# Side-chain substitutions in a minibinder against a bacterial DUF4160 protein

The target is a bacterial DUF4160 domain-containing protein.

Target sequence: MPTVLREKGYRFFFFSLDWQEPIHIHIERGDSYAKFWLNPISLARSKGFKSFELNEIYSIIESNQKLFEEKWHEHFSNKG

Starting binder sequence: MSLIERLASILARKIKKASSREDQFEAIDETFYDIGKIIQRIVRELEALGSGESRKIAKTLYKIFDDFFFEVVTQVLSDDDEEEEEQ

This is the structural model for those sequences.
């Protein structure tokens, strides 16, 4: 379960399951969790984050989108 | 409370026994990797049957799995054992 980025207390990471989903990333901070699609960037699911936090997460993803996509393909490329 | 929420509560309580948030997420990852591989095998067999009905069943199974996964994650992150002990 690799951490891709830590920013402003948010942890951006992938789970190990290589399910056939569109490219996405998971975020946790404290008691809050989110899943975002990366292409296009949009919220998939969340629990506990307030709107301003989701906007902040969106901005961080937008700023790092190429890194997240590269790490996604590195993480799952060996599976097909 | 839905069945998914109830089953997620049972599993989340076991995962919360882990000593740290990081260990809890690792337990989630390991648990759902194994469950997910079982479900993936079933989904592949359903898709191989090639019928529209078997593909719809596969999509439904995936959605149930994804809903269950999300509920467990969010309940692990919730206040300690609140959902079971508050009843």

All structures and binding outcomes here are computed predictions, and none has been tested by experiment.

1. The first candidate is A18L+Q40L+D66E. Binder Ala18 has no steady contact, Gln40 lies against target Leu17 and Trp19 and hydrogen-bonds to the Asp18 backbone, and Asp66 pairs with target Arg45 near the like-charged Glu21. Predicted binding goes up, making this the best design so far. Leu40 keeps the packing without the hydrogen bond, while Leu18 stays off the interface. The longer Glu66 reaches target Trp19 and pairs with Lys35 instead, and binder Phe69 also meets Trp19 as Ile39 leaves it. A better nonpolar fit around this tryptophan may explain the gain, though no single substitution can be credited.

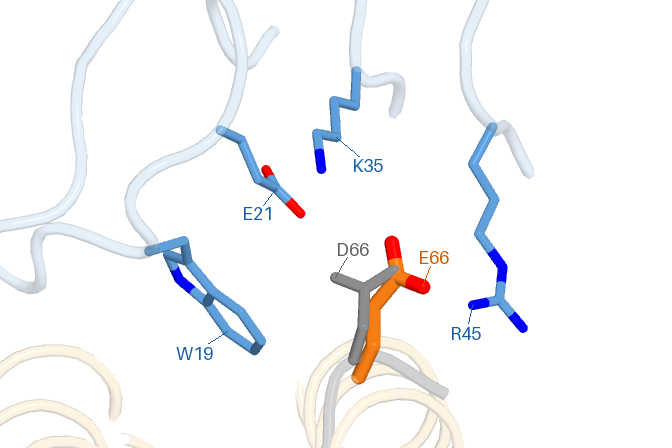
D66E beside target Trp19, Glu21, Lys35 and Arg45, with the old side chain gray, the new one orange and the target's residues blue. These views use one predicted model apiece and draw its polar contacts as dashes; the text goes by what most predictions agree on, which may be fewer bonds.

2. In F25V+L77I, the outgoing Phe25 of helix 2 covers target Met1, Phe13, Phe15 and Glu28, and Leu77 of helix 3 rests on target Asp31 and Tyr33. Modelled binding drops sharply. Val25 loses Phe13 and Glu28, and Ile77 keeps only Tyr33. Both replacements branch close to the backbone and probably lack the reach or shape to cover these surfaces.

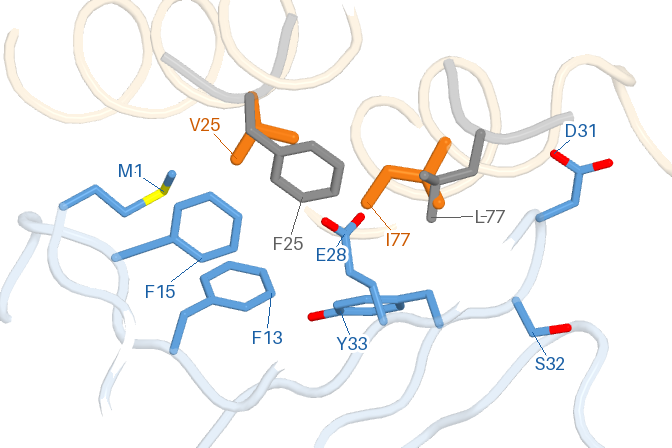
F25V and L77I with target Met1, Phe13, Phe15, Glu28, Asp31 and Tyr33.

3. F65Y+V73T adds a hydroxyl at two helix 3 positions, where Phe65 touches target Leu17 and Trp19 and Val73 touches target Tyr33. This form is predicted to perform worse than the best design so far. Thr73 keeps its contact, but Tyr65 and binder Leu40 lose Leu17, and binder Glu66 and Phe69 lose Trp19. The added polarity may unsettle a mostly nonpolar patch.

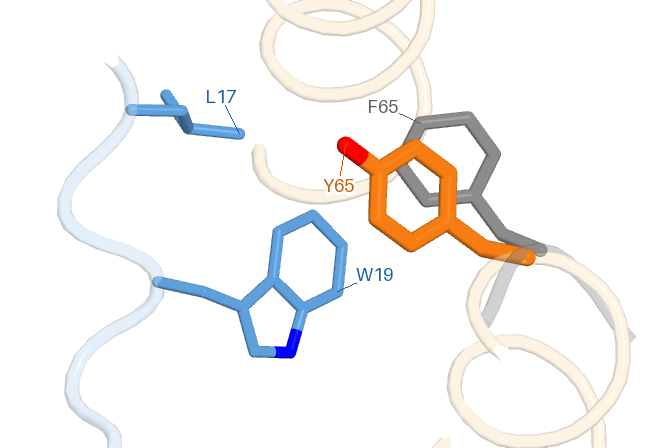
F65Y with target Leu17 and Trp19.

4. F69I+L77H replaces Phe69, which sits against Phe15 and Trp19 in a target loop, and Leu77, which meets target Asp31 and Tyr33. The variant's computed hold is much looser. Ile69 has no steady contact, His77 shifts to target Glu28, and binder Phe25 slips off Phe13 and Phe15. Position 69 probably needs a large ring to span its aromatic partners.

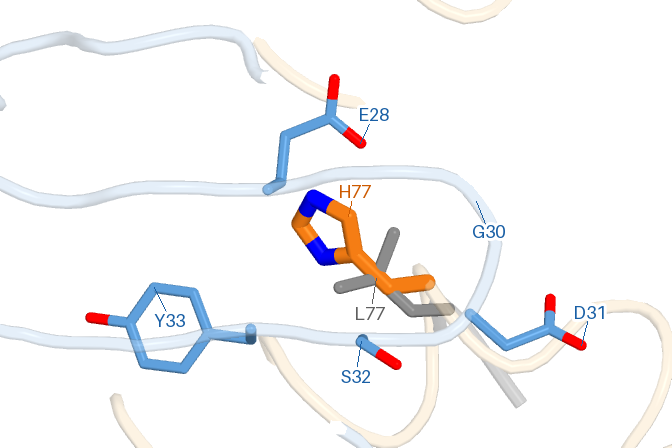
L77H with target Glu28, Asp31 and Tyr33.

5. F70Y+L77E alters Phe70, which lies across the target's strand residues Tyr33, Arg45 and Ser46, together with Leu77, also on that tyrosine. So changed, the binder is expected to bind far less strongly. Tyr70 only grazes target Glu21 and Lys35, and binder Tyr62 loses its hydrogen bond to Glu21. Glu77 and binder Glu22 gain salt bridges to target Arg45 and Arg11, respectively, but these apparently cannot replace the lost packing.

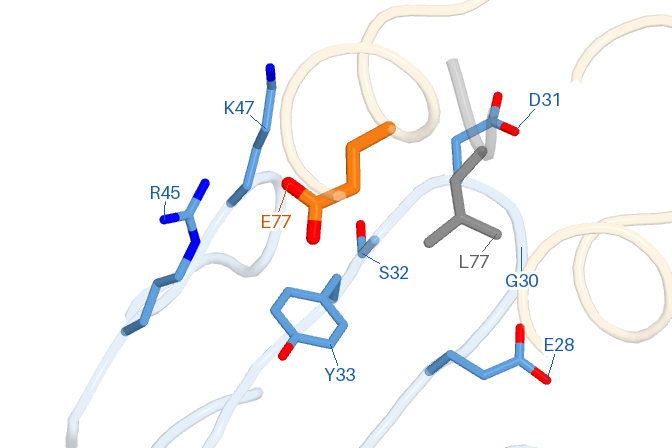
L77E with target Glu28, Asp31, Tyr33, Arg45 and Lys47.

6. R21K+F25M changes helix 2. In the best design so far, Arg21 pairs with target Glu28 and hydrogen-bonds to the Gly30 backbone, while Phe25 covers target Met1, Phe13, Phe15 and Glu28. Predicted binding rises, and both substitutions are carried forward in the new best design so far. Lys21 merely brushes Gly30, and Met25 keeps the three nonpolar partners. Flexible methionine may fit them more comfortably than a rigid ring, but the contacts, which only diminish, do not explain the gain.

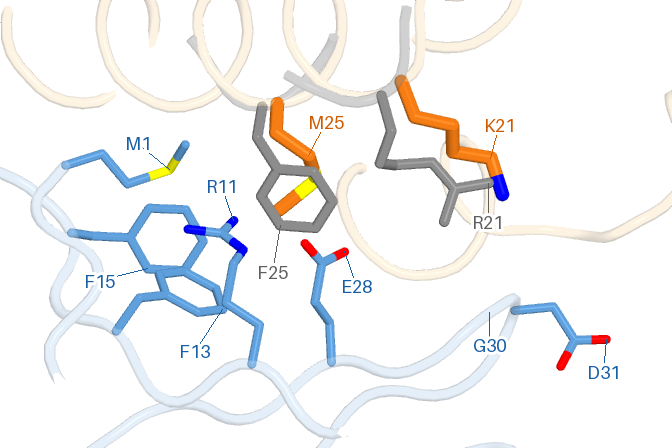
F25M and R21K with target Met1, Phe13, Phe15, Glu28 and Gly30.

7. G36M+D67T+L77N affects Gly36, which skims target Leu17, Asp67, which pairs with target Arg45, and Leu77, now against target Glu28, Asp31 and Tyr33. Modelled binding falls steeply, and the binder cannot be placed with confidence. Crowding at 36, a lost charge pair and lost nonpolar surface are all possible causes.

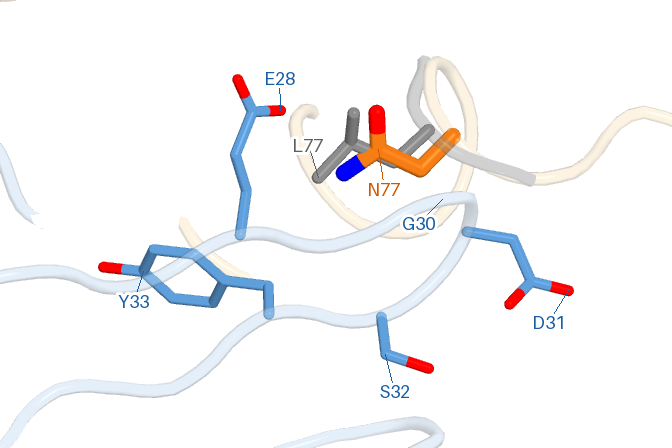
L77N laid onto the earlier design's pose, with target Glu28, Asp31 and Tyr33.

8. Y62K+F69E+D79K replaces Tyr62, which packs against target Trp19 and Glu21 and hydrogen-bonds to the latter, Phe69, which meets Phe15 and Trp19, and Asp79, which adjoins the like-charged target Asp31. This form is predicted to perform far worse than the best design so far. Lys62 keeps only Trp19, Glu69 makes no steady contact, and binder Glu66 loses its Lys35 salt bridge. Lys79 removes a repulsion, but losing two rings probably outweighs that.

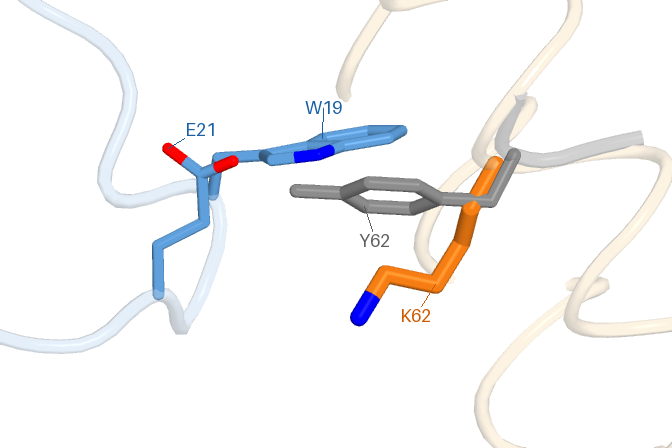
Y62K with target Trp19 and Glu21.

9. Y62H+E85Y changes Tyr62, the partner of target Trp19 and Glu21, and Glu85, a loop residue with no steady contact. The computed hold is much looser. His62 touches Trp19 but not Glu21, and binder Glu66 and Phe69 lose Trp19. Since Tyr85 also stays clear of the target, the likelier cause is that histidine cannot reproduce tyrosine's reach and hydrogen bond.

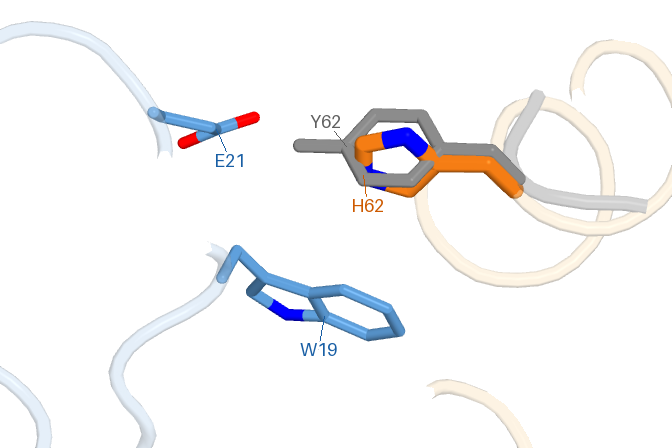
Y62H with target Trp19 and Glu21.

10. I10A+D79G trims Ile10, away from the interface in helix 1, and Asp79, beside target Asp31 in helix 4. The binder is expected to bind about as strongly, and the best design so far is retained. Neither new residue contacts the target, while binder Arg44 gains a hydrogen bond to target Gln20. The like-charge encounter at 79 seems to matter little.

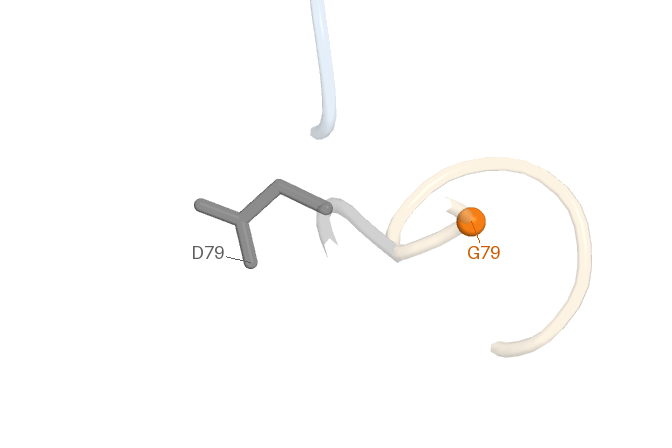
D79G, with the old binder laid onto the new pose and no target residue close enough to be drawn.

11. M25K+E66K+L77I replaces Met25 on target Met1, Phe13 and Phe15, Glu66 by target Trp19, Glu21 and Lys35, and Leu77 on target Glu28, Asp31 and Tyr33. Predicted binding goes down sharply. Lys25 pairs with Glu28, but leaves both phenylalanines and approaches the positive target Arg11. Lys66 pairs with Glu21, which binder Tyr62 loses, and Ile77 gives up Glu28. The new salt bridges appear to cost more valuable contacts.

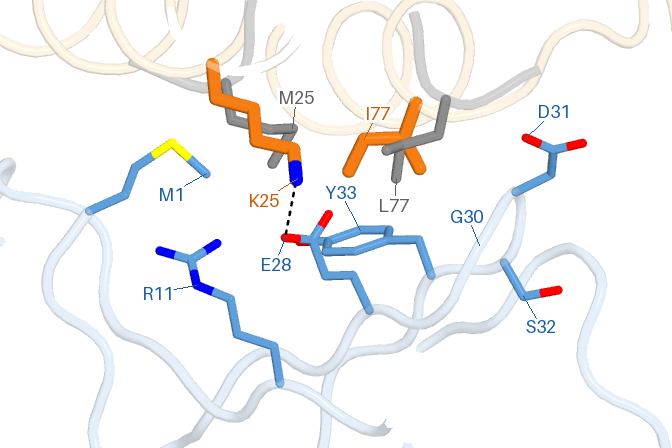
L77I and M25K with target Met1, Arg11, Glu28, Asp31 and Tyr33.

12. In E26I+E66A, the original Glu26 scarcely reaches target Met1, whereas Glu66 lies against Trp19 and pairs with Lys35. Modelled binding drops a long way. Ile26 remains marginal and Ala66 only grazes target Trp19 and Arg45. Binder Phe69 loses Trp19, and Tyr62 hydrogen-bonds to the Trp19 backbone instead of Glu21. Glutamate at 66 probably helps organize its neighbours, despite the nearby negative charge.

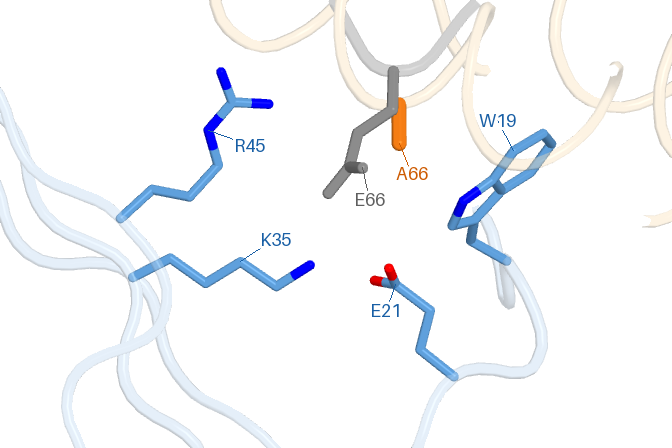
E66A with target Trp19, Glu21, Lys35 and Arg45.

13. M25A+G36V+V73W changes the size of Met25 on target Met1, Phe13 and Phe15, Gly36 near target Leu17, and Val73 on target Tyr33. This form is predicted to perform far worse than the best design so far, and no reliable binding arrangement emerges. Alanine may leave a gap while valine and tryptophan crowd their sites, but the effects cannot be separated.

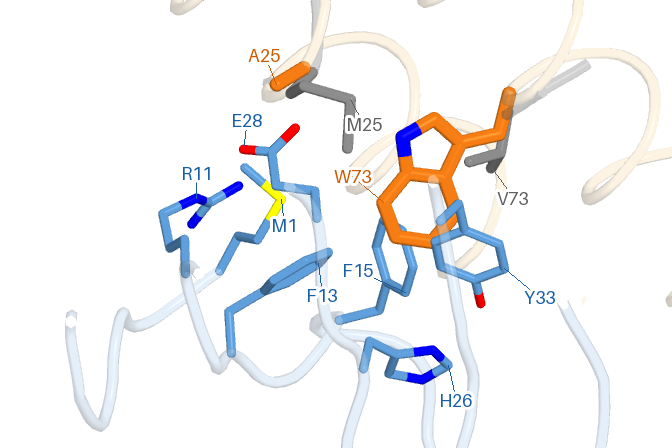
M25A and V73W laid onto the earlier design's pose, with target Met1, Phe13, Phe15 and Tyr33.

14. Y62R+F70I removes two helix 3 rings, Tyr62 from target Trp19 and Glu21, and Phe70 from target Tyr33, Arg45 and Ser46. The computed hold is far looser. Arg62 hydrogen-bonds to the Trp19 backbone without pairing with Glu21, and Ile70 loses Ser46. Flat aromatic faces probably cover both sites better.

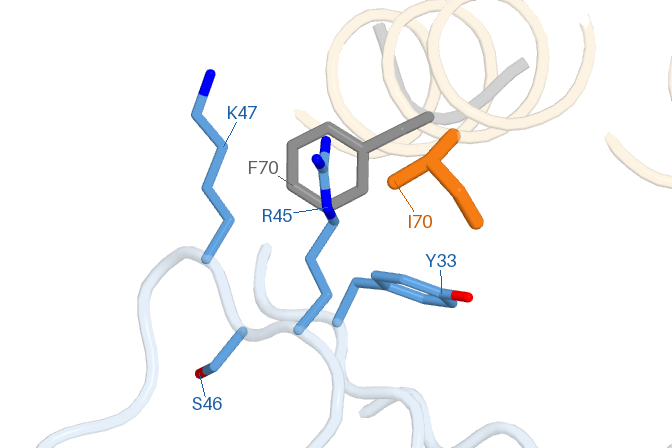
F70I with target Tyr33, Arg45, Ser46 and Lys47.

15. L40Y+F69V+D79R alters Leu40 on target Leu17 and Trp19, Phe69 on target Phe15 and Trp19, and Asp79 beside target Asp31. The binder is expected to bind much less strongly. Tyr40 abandons its nonpolar partners to hydrogen-bond with target Gln20, Val69 hardly reaches Phe15, and Arg79 only brushes Asp31. Thinner packing along the target loop is the likely cost.

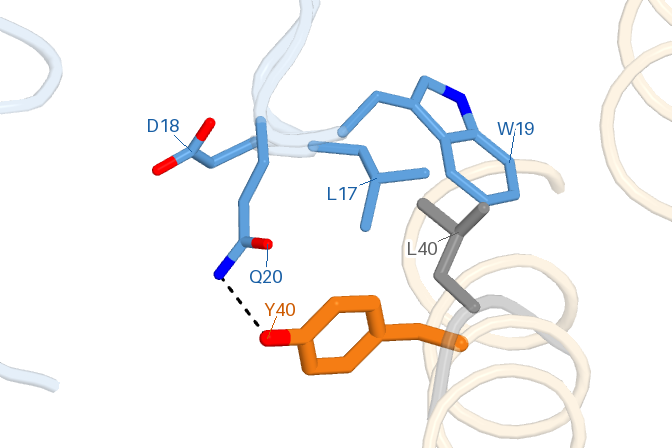
L40Y with target Leu17, Asp18, Trp19 and Gln20.

16. Y33F+L40F changes the binder's own Tyr33, which rests on target Ser16 and Leu17, and Leu40, on Leu17 and Trp19. Predicted binding goes down. Both phenylalanines keep the same partners, so the contacts leave the decline unexplained. The missing hydroxyl or the bulkier shape at 40 could be responsible.

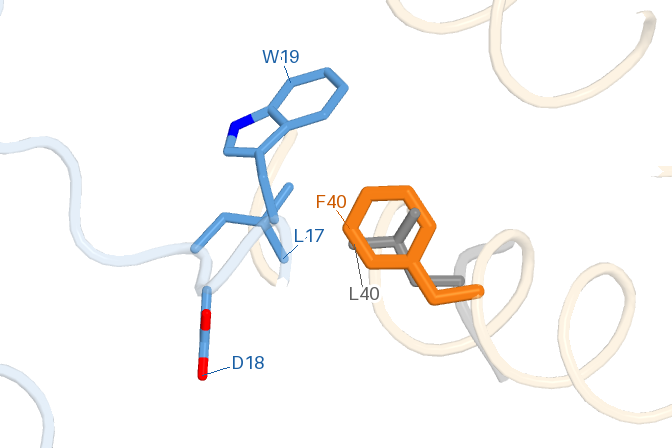
L40F with target Leu17, Asp18 and Trp19.

17. I28K+L77V replaces Ile28, in slight contact with target Phe15, and Leu77, against target Glu28, Asp31 and Tyr33. Modelled binding drops sharply, leaving the binder's position uncertain. Lysine may bring charge into a nonpolar region, and valine may be too short for leucine's site.

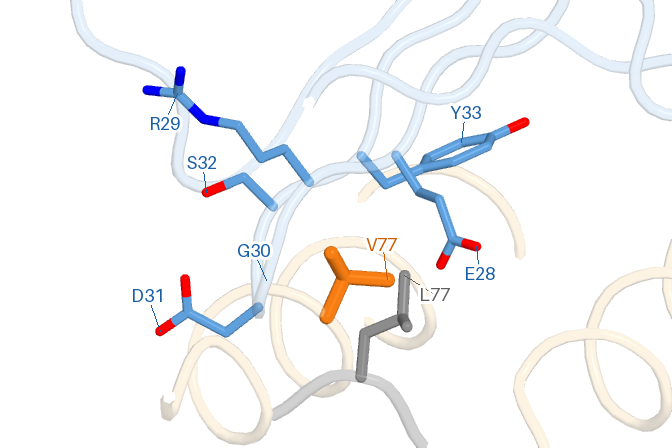
L77V laid onto the earlier design's pose, with target Glu28, Asp31 and Tyr33.

18. R44E+E66D+D79E affects Arg44 on target Gln20, Glu66 on target Trp19 and Lys35, and Asp79 beside target Asp31. This form is predicted to perform worse than the best design so far. Glu44 has no steady contact and Glu79 hardly any. Asp66 returns to target Arg45, and both it and binder Phe69 lose Trp19. This mirrors the first candidate and suggests that glutamate's extra length matters, although that change is never made alone.

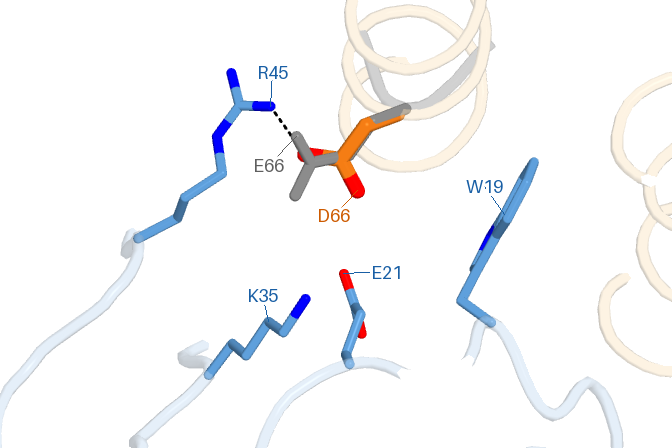
E66D with target Trp19, Glu21, Lys35 and Arg45.

The best design overall is candidate 6, carrying A18L+R21K+F25M+Q40L+D66E. It is predicted to bind far better than the starting binder, with a confidently modelled interface.

Final binder sequence: MSLIERLASILARKIKKLSSKEDQMEAIDETFYDIGKIILRIVRELEALGSGESRKIAKTLYKIFEDFFFEVVTQVLSDDDEEEEEQ

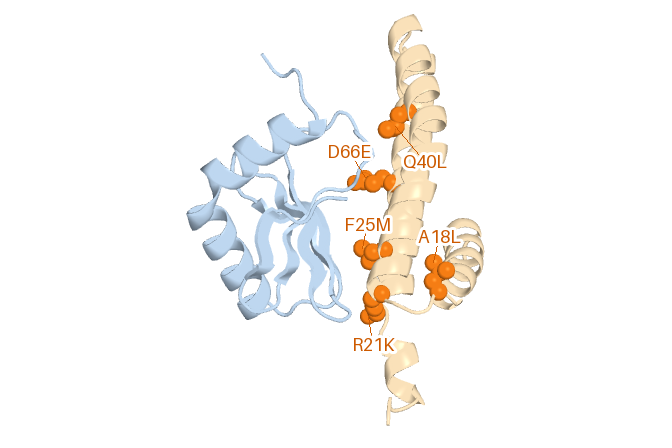
The final complex, with the target pale blue, the binder pale orange and the side chains that differ from the start as orange spheres.

The predictions favor close, largely nonpolar packing from helices 2 and 3, although substitutions always come in groups and each preference is an inference. On helix 2, they favor a long nonpolar residue such as Met25 over target Met1, Phe13 and Phe15, and Leu40 against target Leu17 and Trp19. Binder Tyr33 lies on the same loop, and Asp29, never varied, hydrogen-bonds to target Met1 and Ser16.

On helix 3, they favor enclosing target Trp19 with Tyr62, Phe65, Phe69 and Glu66, with the tyrosine bonded to target Glu21 and the glutamate paired with Lys35. Binder Phe70, Val73 and Leu77 cover target Tyr33, and Asp67 pairs with target Arg45. Positions 10 and 79 appear to tolerate trimming.

The predictions disfavor replacing the rings at 62, 69 and 70, exchanging Leu77 even for isoleucine or valine, shortening residues 25 or 66, and possibly adding bulk at Gly36. They also disfavor trading nonpolar packing for new salt bridges.